# Designing a minibinder for a hydrogenase maturation protease

The site on this hydrogenase maturation protease from Synechococcales poses a problem of mixed chemistry. Tryptophans and cysteines form a nonpolar patch, while arginines and aspartates lie nearby. A binder has to cover the nonpolar surface without stripping water from charged groups and leaving them unpartnered.

Target sequence: MSLNLLVVIGAGALPELQMSAACRSLANEFGAVLLEEGCGLAPHPLLRELTSEISASKALTLLRLSGDAGVDESGEGSWLEALAAWRIPVLMLAQPRADGRFAGIVPASVAFARALNLSLLGLVQLGGEWDVPKRRTDGLPWCGCLQGPDDDPRGLISCLQHRQEVLARGEAAGSV

Starting minibinder: MEVSEEEIQRIQEEFLRRNPSLKDFVKVDVDQYDQDDDHVVQFVFTKKDGKEYVWIYPFPKKR

Computed backbone of the complex, before any changes:
Amino acid sequence: MSLNLLVVIGAGALPELQMSAACRSLANEFGAVLLEEGCGLAPHPLLRELTSEISASKALTLLRLSGDAGVDESGEGSWLEALAAWRIPVLMLAQPRADGRFAGIVPASVAFARALNLSLLGLVQLGGEWDVPKRRTDGLPWCGCLQGPDDDPRGLISCLQHRQEVLARGEAAGSV
Amino acid sequence: MEVSEEEIQRIQEEFLRRNPSLKDFVKVDVDQYDQDDDHVVQFVFTKKDGKEYVWIYPFPKKR
């Protein structure tokens, strides 16, 4: 599916201020329109509205979701189920522990996304030091990291753009 | 799948040409490994102050 929409969620609960700051940074670097919504909002009406605008060649829309996207908060199905059904690319953010490892909720979230056949663009490490041996052995779809205010995320943005372009080509080619 | 040193150098040179603020690095570490559905080449650029900048270049694996 060739869409100008990227949804960002946490792999587990993340502090709201850090999540919001990360999404603003990503939106700025992409030149994207940032929308922020809670998972209590019914997903299908919003996705219908957003996807109907794609033919206008608009800038990327980055939708930040707060709350638990895996839970059916609205009564009309979970956000993760809807995003999978609509083939919307999803990016997960994860915070490392002080020891540089990730809590089990991070690989579990990736496994759940795979079970739902979610169009997962990948994982981004939010803060902390990038430990190459640990990241190599994680077996997770890392795109890079976002650090504090001195961060230059050009490598991360390049990776995300590349993965999004590959995904769009696969969907356009009808490789189902 | 192994990406050749020539291809890695080409990718690195193109990236730095597009991102001149990273040209003042003092070290680059390059790794390649498999990540789920991709083979990735990972660049870690280190500047004089010791800051590291991570860039992951994915190559989708065919099914």
């Amino acid at each position: 599916m060739s869409l100008n929409l990227l949804v960002v969620i946490g792999a587990g609960a993340l502090p709201e201020l850090q999540m919001s700051a990360a999404c603003r940074s990503l939106a700025n670097e992409f030149g994207a329109v940032l929308l922020e919504e809670g998972c209590g909002l019914a997903p299908h009406p919003l996705l219908r509205e957003l996807t109907s605008e794609i033919s206008a060649s608009k800038a990327l829309t980055l939708l930040r979701l707060s709350g638990d996207a895996g839970v059916d908060e609205s009564g009309e199905g979970s956000w993760l189920e809807a995003l999978a059904a609509w083939r919307i690319p999803v990016l997960m953010l994860a915070q490392p522990r002080a020891d540089g490892r990730f809590a089990g909720i991070v690989p579990a979230s990736v496994a759940f996304a795979r079970a739902l056949n979610l169009s997962l663009l990948g994982l981004v490490q939010l803060g902390g030091e990038w430990d190459v041996p640990k990241r190599r052995t994680d077996g997770l779809p890392w795109c890079g990291c976002l650090q504090g205010p001195d961060d230059d995320p050009r490598g991360l943005i390049s990776c995300l753009q590349h993965r999004q372009e590959v995904l769009a080509r696969g969907e356009a080619a009808g490789s189902v | 799948m192994e990406v050749s040193e020539e291809e890695i150098q080409r990718i690195q040179e193109e990236f730095l040409r597009r991102n001149p603020s990273l040209k003042d690095f003092v070290k680059v570490d390059v790794d390649q490994y498999d990540q789920d559905d991709d083979h990735v080449v990972q660049f870690v650029f280190t500047k004089k102050d010791g800051k590291e900048y991570v860039w992951i270049y994915p190559f989708p694996k065919k099914r």

Structures and outcomes here are computed rather than measured, with each effect drawn from a comparison of predicted interfaces.

Each design is made from, and compared with, the best one so far, called the reference. Binder residues run from 1 to 63, and every residue numbered above 100 belongs to the target.

## The loop after the helix and the first strand

Design 1 is N19H+D31Y. In the binder's loop, N19 hydrogen-bonds to and rests against target R154. On the first strand, D31 forms a salt bridge with target R136. Is this pair expected to enhance or reduce affinity?

Result: It is expected to do neither, and the starting design remains the reference. H19 still leans on R154 without the hydrogen bond, Y31 moves to V132, and Q35 loses its bond to the W142 backbone. The lost polar contacts may be dispensable, or offset by the new packing.

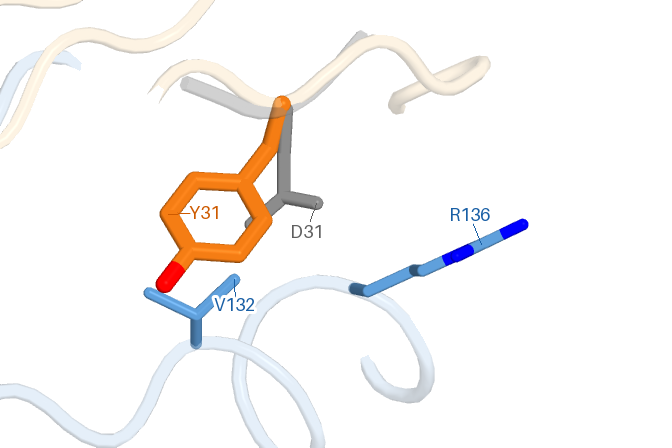
D31Y with target V132 and R136, showing the old side chain in gray, the new one in orange and target residues in blue. Each close-up shows one of several predicted models, with close polar atoms joined by dashes; the text goes by what most predictions agree on, which may be fewer bonds.

## The third strand and its surroundings

Design 2 is P58W. This third-strand proline sits against target C159, H162 and R163, and its backbone hydrogen-bonds to H162. With tryptophan here, would predicted binding get stronger?

Result: No, it would weaken. The variant cannot be placed reliably on the target, so its contacts are unknown. Tryptophan may be too large for a space that suits the compact proline ring.

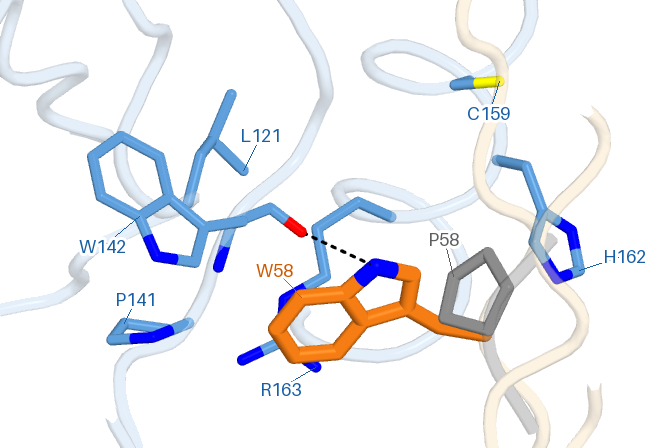
P58W with nearby target residues, including C159, H162 and R163.

Design 3 is D31F+I56S. D31 pairs with R136, while third-strand I56 lies on the nonpolar patch of W130, W142, C143 and C159. Which is predicted to bind more tightly, variant or reference?

Result: The reference, by a wide margin. No dependable binding arrangement emerges. Small, polar serine probably covers the patch poorly, although F31 could share the blame.

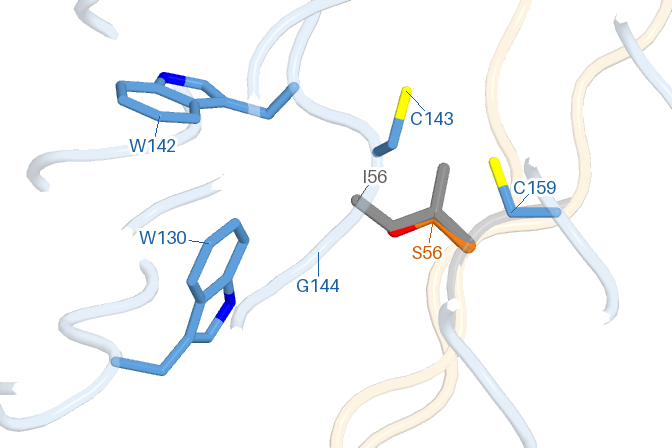
I56S overlaid on the reference pose, with target W130, W142, C143 and C159.

Design 4, D31N+I56V, removes the charge that pairs with R136 and trims a methyl group from the side chain on the nonpolar patch. Which way does predicted affinity move?

Result: Sharply downward, again without a trustworthy pose. Since design 1 tolerates losing the salt bridge, the shorter valine is the likelier cause, though it is not tested alone.

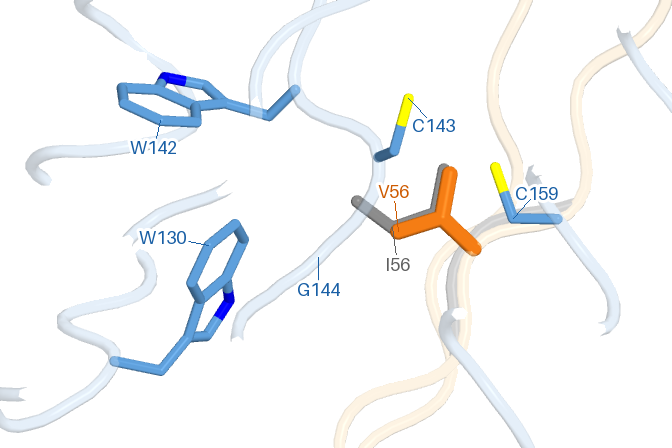
I56V overlaid on the reference pose, with target W130, W142, C143 and C159.

Design 5 is D37E+Y53N. Loop residue D37 has no lasting target contact, and third-strand Y53 rests against D152. Is the pair predicted to be deleterious to binding?

Result: No, it is predicted to be highly advantageous, and it becomes the reference. N53 hydrogen-bonds to the backbone of D152 and G155, Q42 gains contact with V132, and E37 stays unengaged. A short amide plausibly suits this stretch of backbone better than a bulky ring, but the two mutations' effects are not separated.

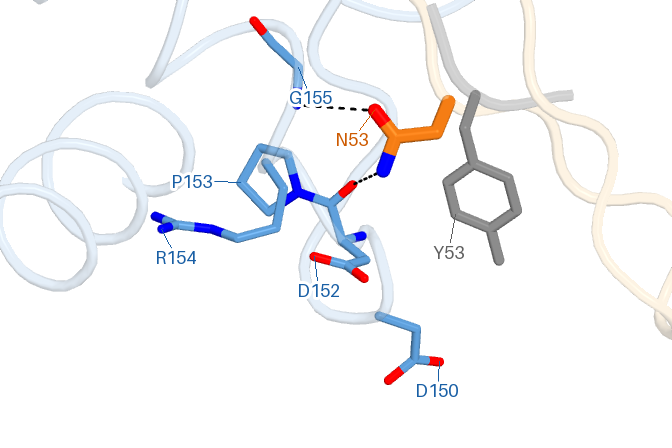
Y53N with target D150, D152, P153, R154 and G155.

## Around target R154 and the flanking charges

Design 6 is N19E+S21F. In the reference loop, N19 lies against R154, and S21 only grazes D152 and R154. Are these mutations expected to enhance or reduce affinity?

Result: They are expected to reduce it. E19 forms a salt bridge with R154, and F21 covers D152 and R154. However, F15 loses contact with S158, Q42 with V132, and N53 its bond to G155. These losses may outweigh the additions.

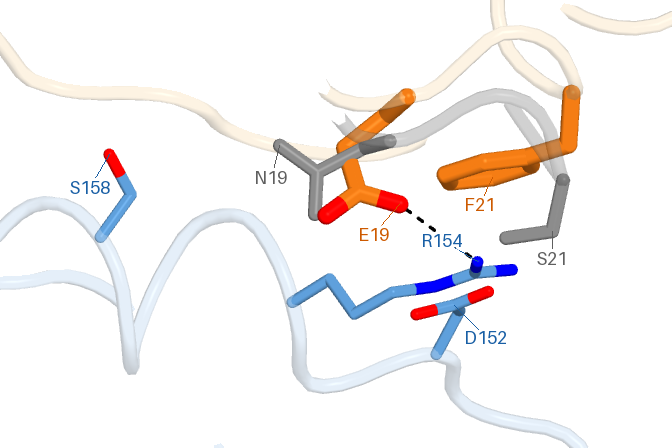
N19E+S21F with target D152, R154 and S158.

Design 7 is W55Y. On the third strand, W55 rests on G155 in a target helix. If the binder carried tyrosine instead, would modelled binding get stronger?

Result: Yes, it would, and W55Y joins the reference. Y55 touches both G155 and S158. Glycine leaves the helix surface open to a flat ring, and the smaller ring seems to fit it better.

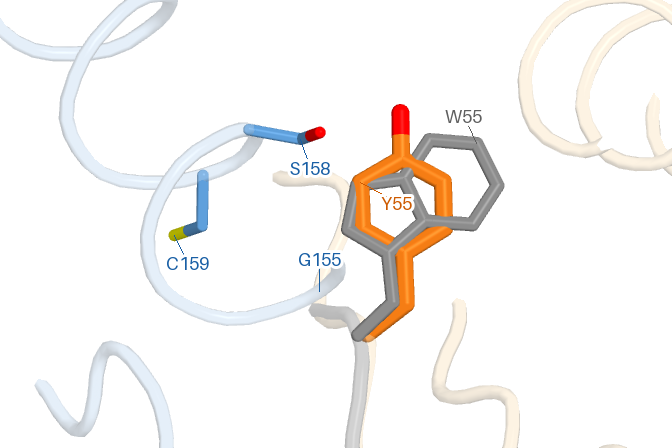
W55Y with target G155, S158 and C159.

Design 8 is D31Y alone, replacing the first-strand partner of R136. Does the variant or the reference have the tighter predicted binding?

Result: Neither; they look equivalent, and D31 stays. Y31 again settles against V132. Elsewhere, N19 gains a hydrogen bond to R154 and Q42 packs against W130, while Q35 leaves L140 and P141. The salt bridge appears replaceable.

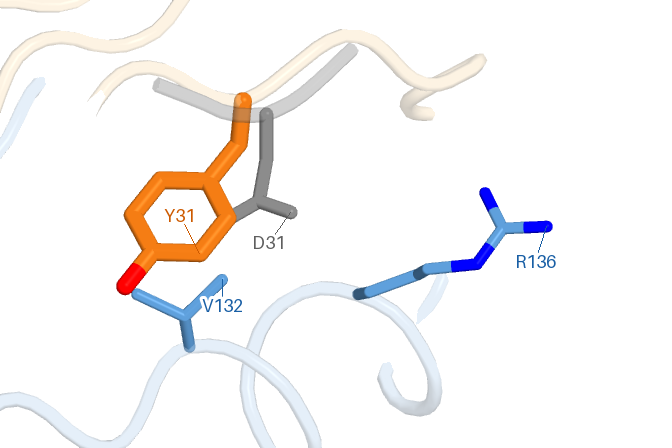
D31Y with target V132 and R136.

Design 9, N19F, puts an aromatic ring at the loop position that touches R154. In which direction does computed affinity move?

Result: Steeply downward. F19 contacts R154 and G155, but F15, in the binder's helix, loses its hold on R154, G155 and S158. The new ring probably competes with F15 for the same surface, and added contacts from R18, I56 and P58 do not compensate.

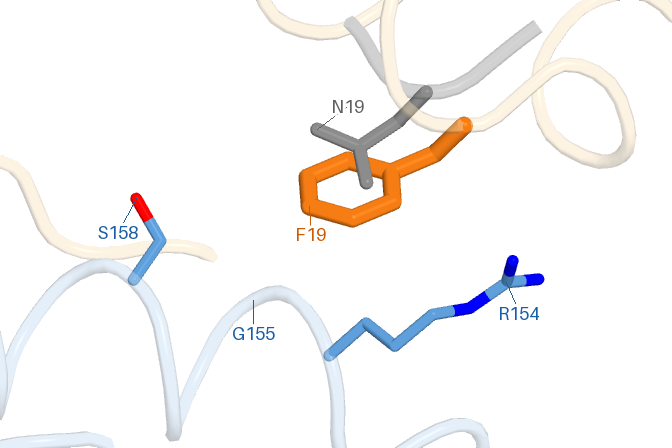
N19F with target R154, G155 and S158.

Design 10 is F15L+D36F. F15 spans R154, G155 and S158, while loop residue D36 forms a salt bridge with R114 and touches P141. Is this combination expected to harm binding?

Result: Yes, the predicted harm is large. L15 reaches only G155. F36 lies against V110, G139, L140 and P141 but cannot pair with the charge of R114. The D38 salt bridge to R163 and the Q42 hydrogen bond to W130 also disappear. Either mutation could be responsible.

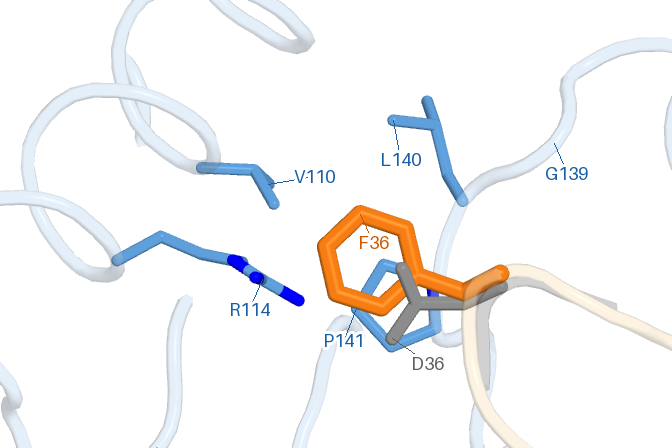
D36F with target V110, R114, G139, L140 and P141.

Design 11 is K51Q. In the reference, third-strand K51 only brushes D150. Is removing its charge expected to enhance or reduce affinity?

Result: It is expected to do neither, so K51 is kept. Q51 makes no persistent contact, suggesting that the loose charge pairing contributes little.

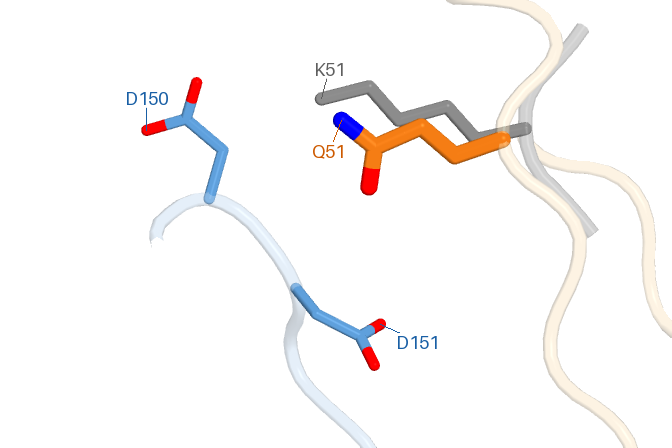
K51Q with target D150 and D151.

Design 12 is F15L by itself, replacing the helix ring that covers R154, G155 and S158. Would predicted binding strengthen?

Result: No, it would weaken greatly, and the binder's placement becomes uncertain. Leucine is also hydrophobic, so the ring's breadth and flatness probably matter. This mutation could account for design 10, leaving the effect of D36F unresolved.

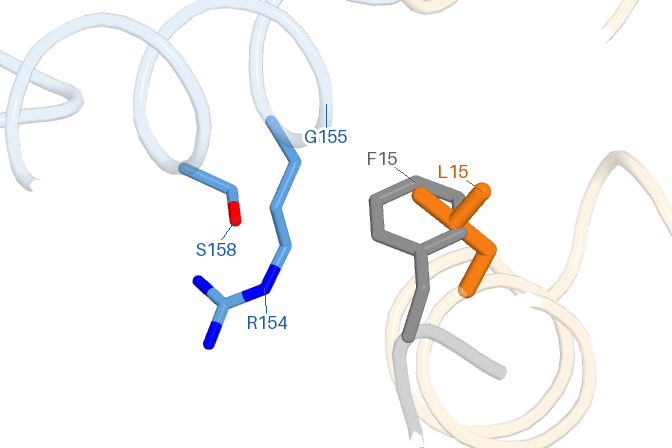
F15L with target R154, G155 and S158.

## Around target D152 and the interface edges

Design 13 is Y33E+N53Y. First-strand Y33 leans on R136, and N53 hydrogen-bonds to the backbone of D152 and G155. Which is modelled to bind more tightly, variant or reference?

Result: The reference, by far. E33 gains a salt bridge with R136, but Y53 trades the backbone bonds for simple contact with D152, and L22 leaves R154. Together with design 5, this points to asparagine being valuable here, although Y33E may contribute to the loss.

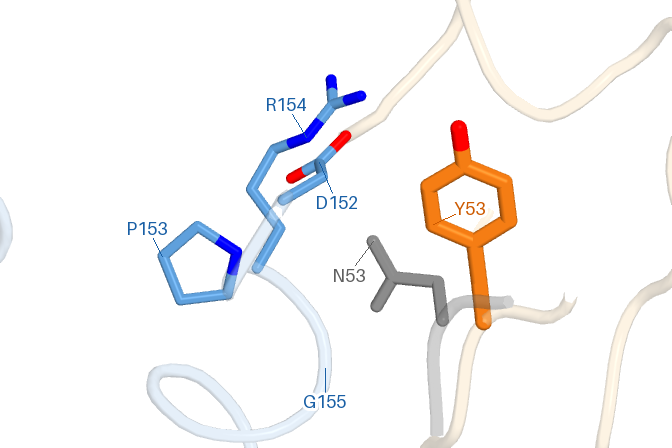
N53Y with target D152, P153, R154 and G155.

Design 14 is L22W+V44I. Loop residue L22 rests on R154, and second-strand V44 skims W130 and V132. Where does predicted affinity go?

Result: Nowhere much, and the reference stands. W22 hydrogen-bonds to D152 and lies against D152, R154 and G155, while I44 reaches V132. N53 loses its bonds to the target backbone, which may cancel these gains.

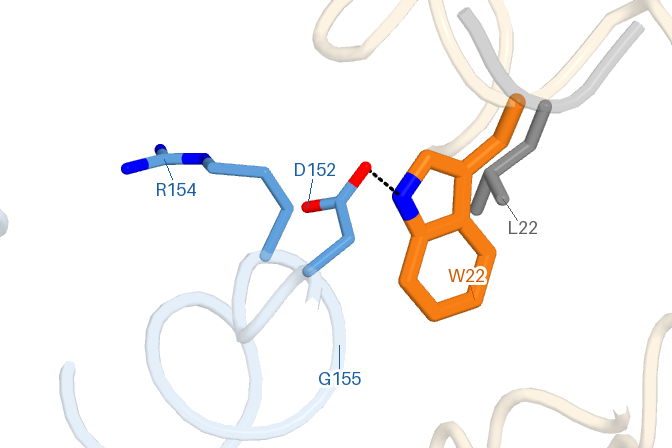
L22W with target D152, R154 and G155.

Design 15, L22W+F25A, again replaces the leucine on R154, and also shrinks F25, a loop residue with no stable target contact. Is this pair predicted to be deleterious?

Result: No, it is predicted to be advantageous, and both mutations enter the reference. W22 packs against D152 and R154, with hydrogen bonding to D152 that includes its backbone. N19 bonds to R154 and S158, and N53 releases D152 but keeps G155. The small A25 may give tryptophan room to settle, though neither mutation is tested alone.

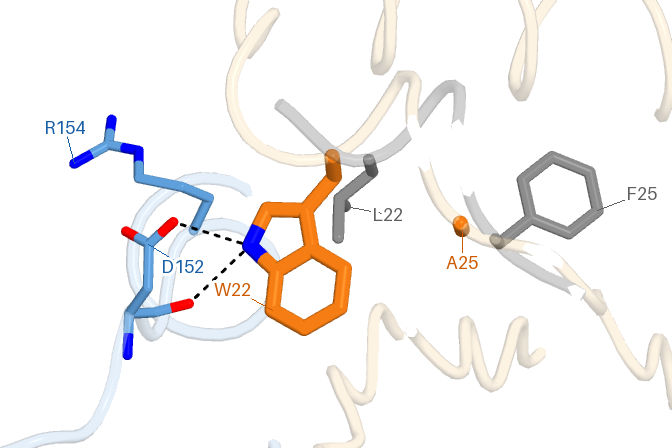
L22W+F25A with target D152 and R154.

Design 16 is N53Y+K61L. N53 now bonds to the G155 backbone, while K61, in the binder's tail, has no regular partner. Is the change expected to enhance or reduce affinity?

Result: It is expected to do neither, and it is not kept. Y53 rests on D152, and L61 stays free. W22 loses its backbone bond to D152 but gains contact with G155. Tyrosine may be easier to tolerate with W22 present, although the accompanying mutation also differs from design 13.

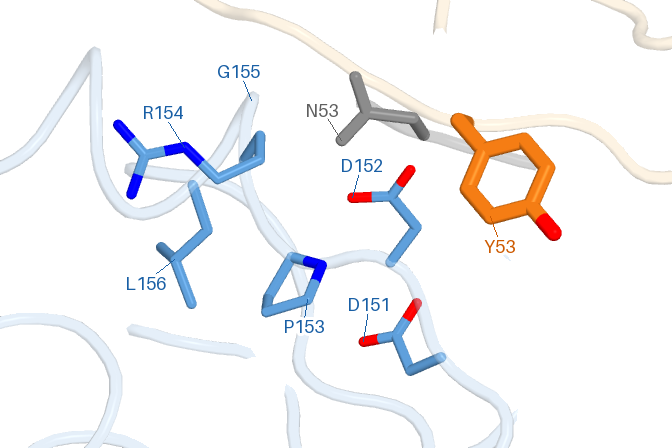
N53Y with target residues D151 through L156.

Design 17, R63G, removes the side chain at the binder's C terminus, which has no sustained target contact. Would computed binding get stronger?

Result: No, it would stay about the same, and R63 remains. G63 is equally unengaged, and Y57 loses contact with H162 at no evident cost.

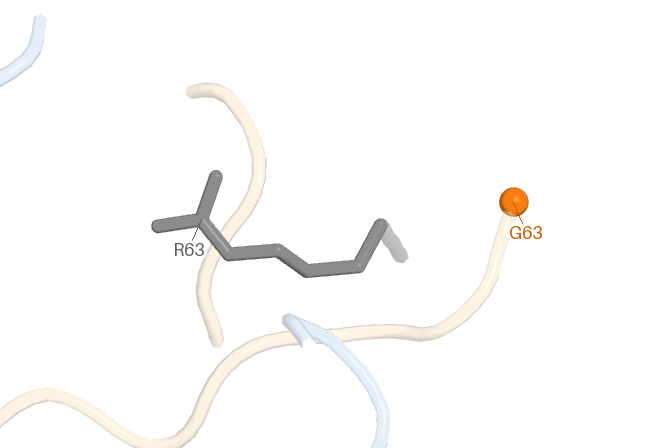
R63G, with the earlier binder overlaid on the new pose and no target residue close enough to draw.

Design 18, N53W, replaces the amide that bonds to the G155 backbone with the largest aromatic side chain. Is the variant or the reference predicted to bind more tightly?

Result: The reference. W53 lies against D151 and D152 without the G155 bond. Hydrogen bonds also vanish from N19 to S158, S21 to D152, and W22 to the D152 backbone. Tryptophan probably crowds this network more than tyrosine does.

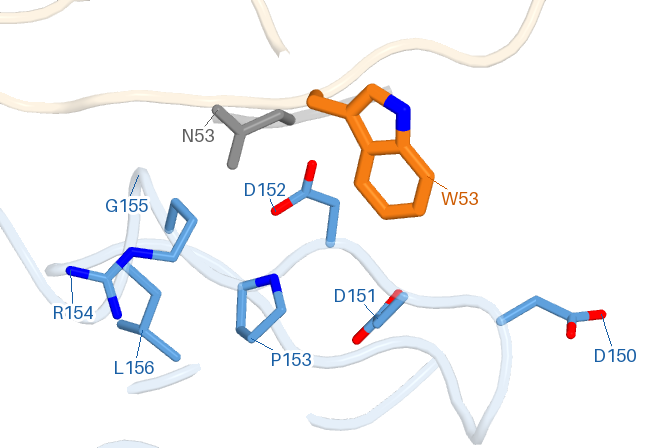
N53W with target residues D150 through L156.

Design 19 is V44I+Y57H. V44 makes glancing contact with W130, and third-strand Y57 rests against H162. Which way does predicted affinity move?

Result: It stays put, and neither mutation is adopted. I44 grazes W130 and V132, and H57 only brushes H162. Neither position seems sensitive to these substitutions.

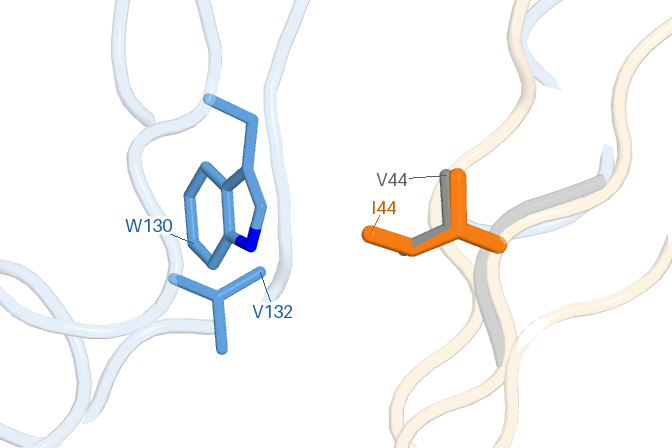
V44I with target W130 and V132.

## What this target wants from a binder

The best design is design 15, carrying L22W+F25A+D37E+Y53N+W55Y. It is predicted to bind far better than the starting design, and its interface is modelled with confidence.

Final sequence: MEVSEEEIQRIQEEFLRRNPSWKDAVKVDVDQYDQDEDHVVQFVFTKKDGKENVYIYPFPKKR

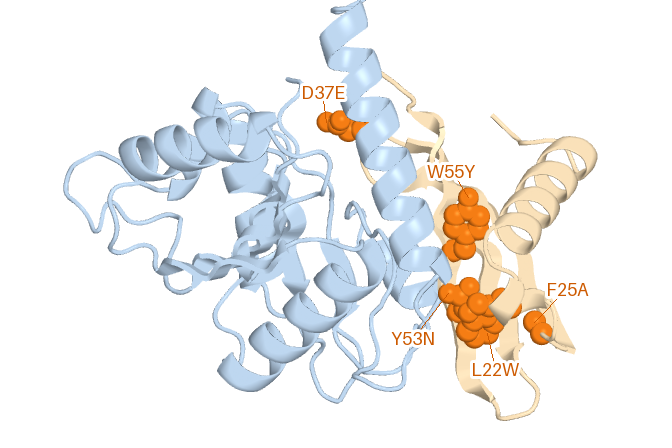
The final complex, with the target in pale blue, the binder in pale orange and side chains that differ from the start as orange spheres.

Along the target helix bearing R154, G155 and S158, the predictions favor flat rings of suitable size: phenylalanine at binder position 15 and tyrosine at 55. Near D152, they favor tryptophan at 22 combined with alanine at 25, and small hydrogen-bonding residues at 19, 21 and 53, although Y53 appears tolerable alongside W22.

On the nonpolar patch they favor keeping I56, with compact P58 against H162 and R163. The best design also retains the salt bridges from D36 to R114 and D38 to R163, whose separate worth is untested. Positions 31, 44, 51, 57, 61 and 63 accept at least some substitutions.

The predictions argue against leucine at 15, a competing phenylalanine at 19, the N19E+S21F pair, tryptophan at 53 or 58, and probably any shortening of I56. They favor new contacts that leave the neighboring packing and hydrogen bonds largely intact.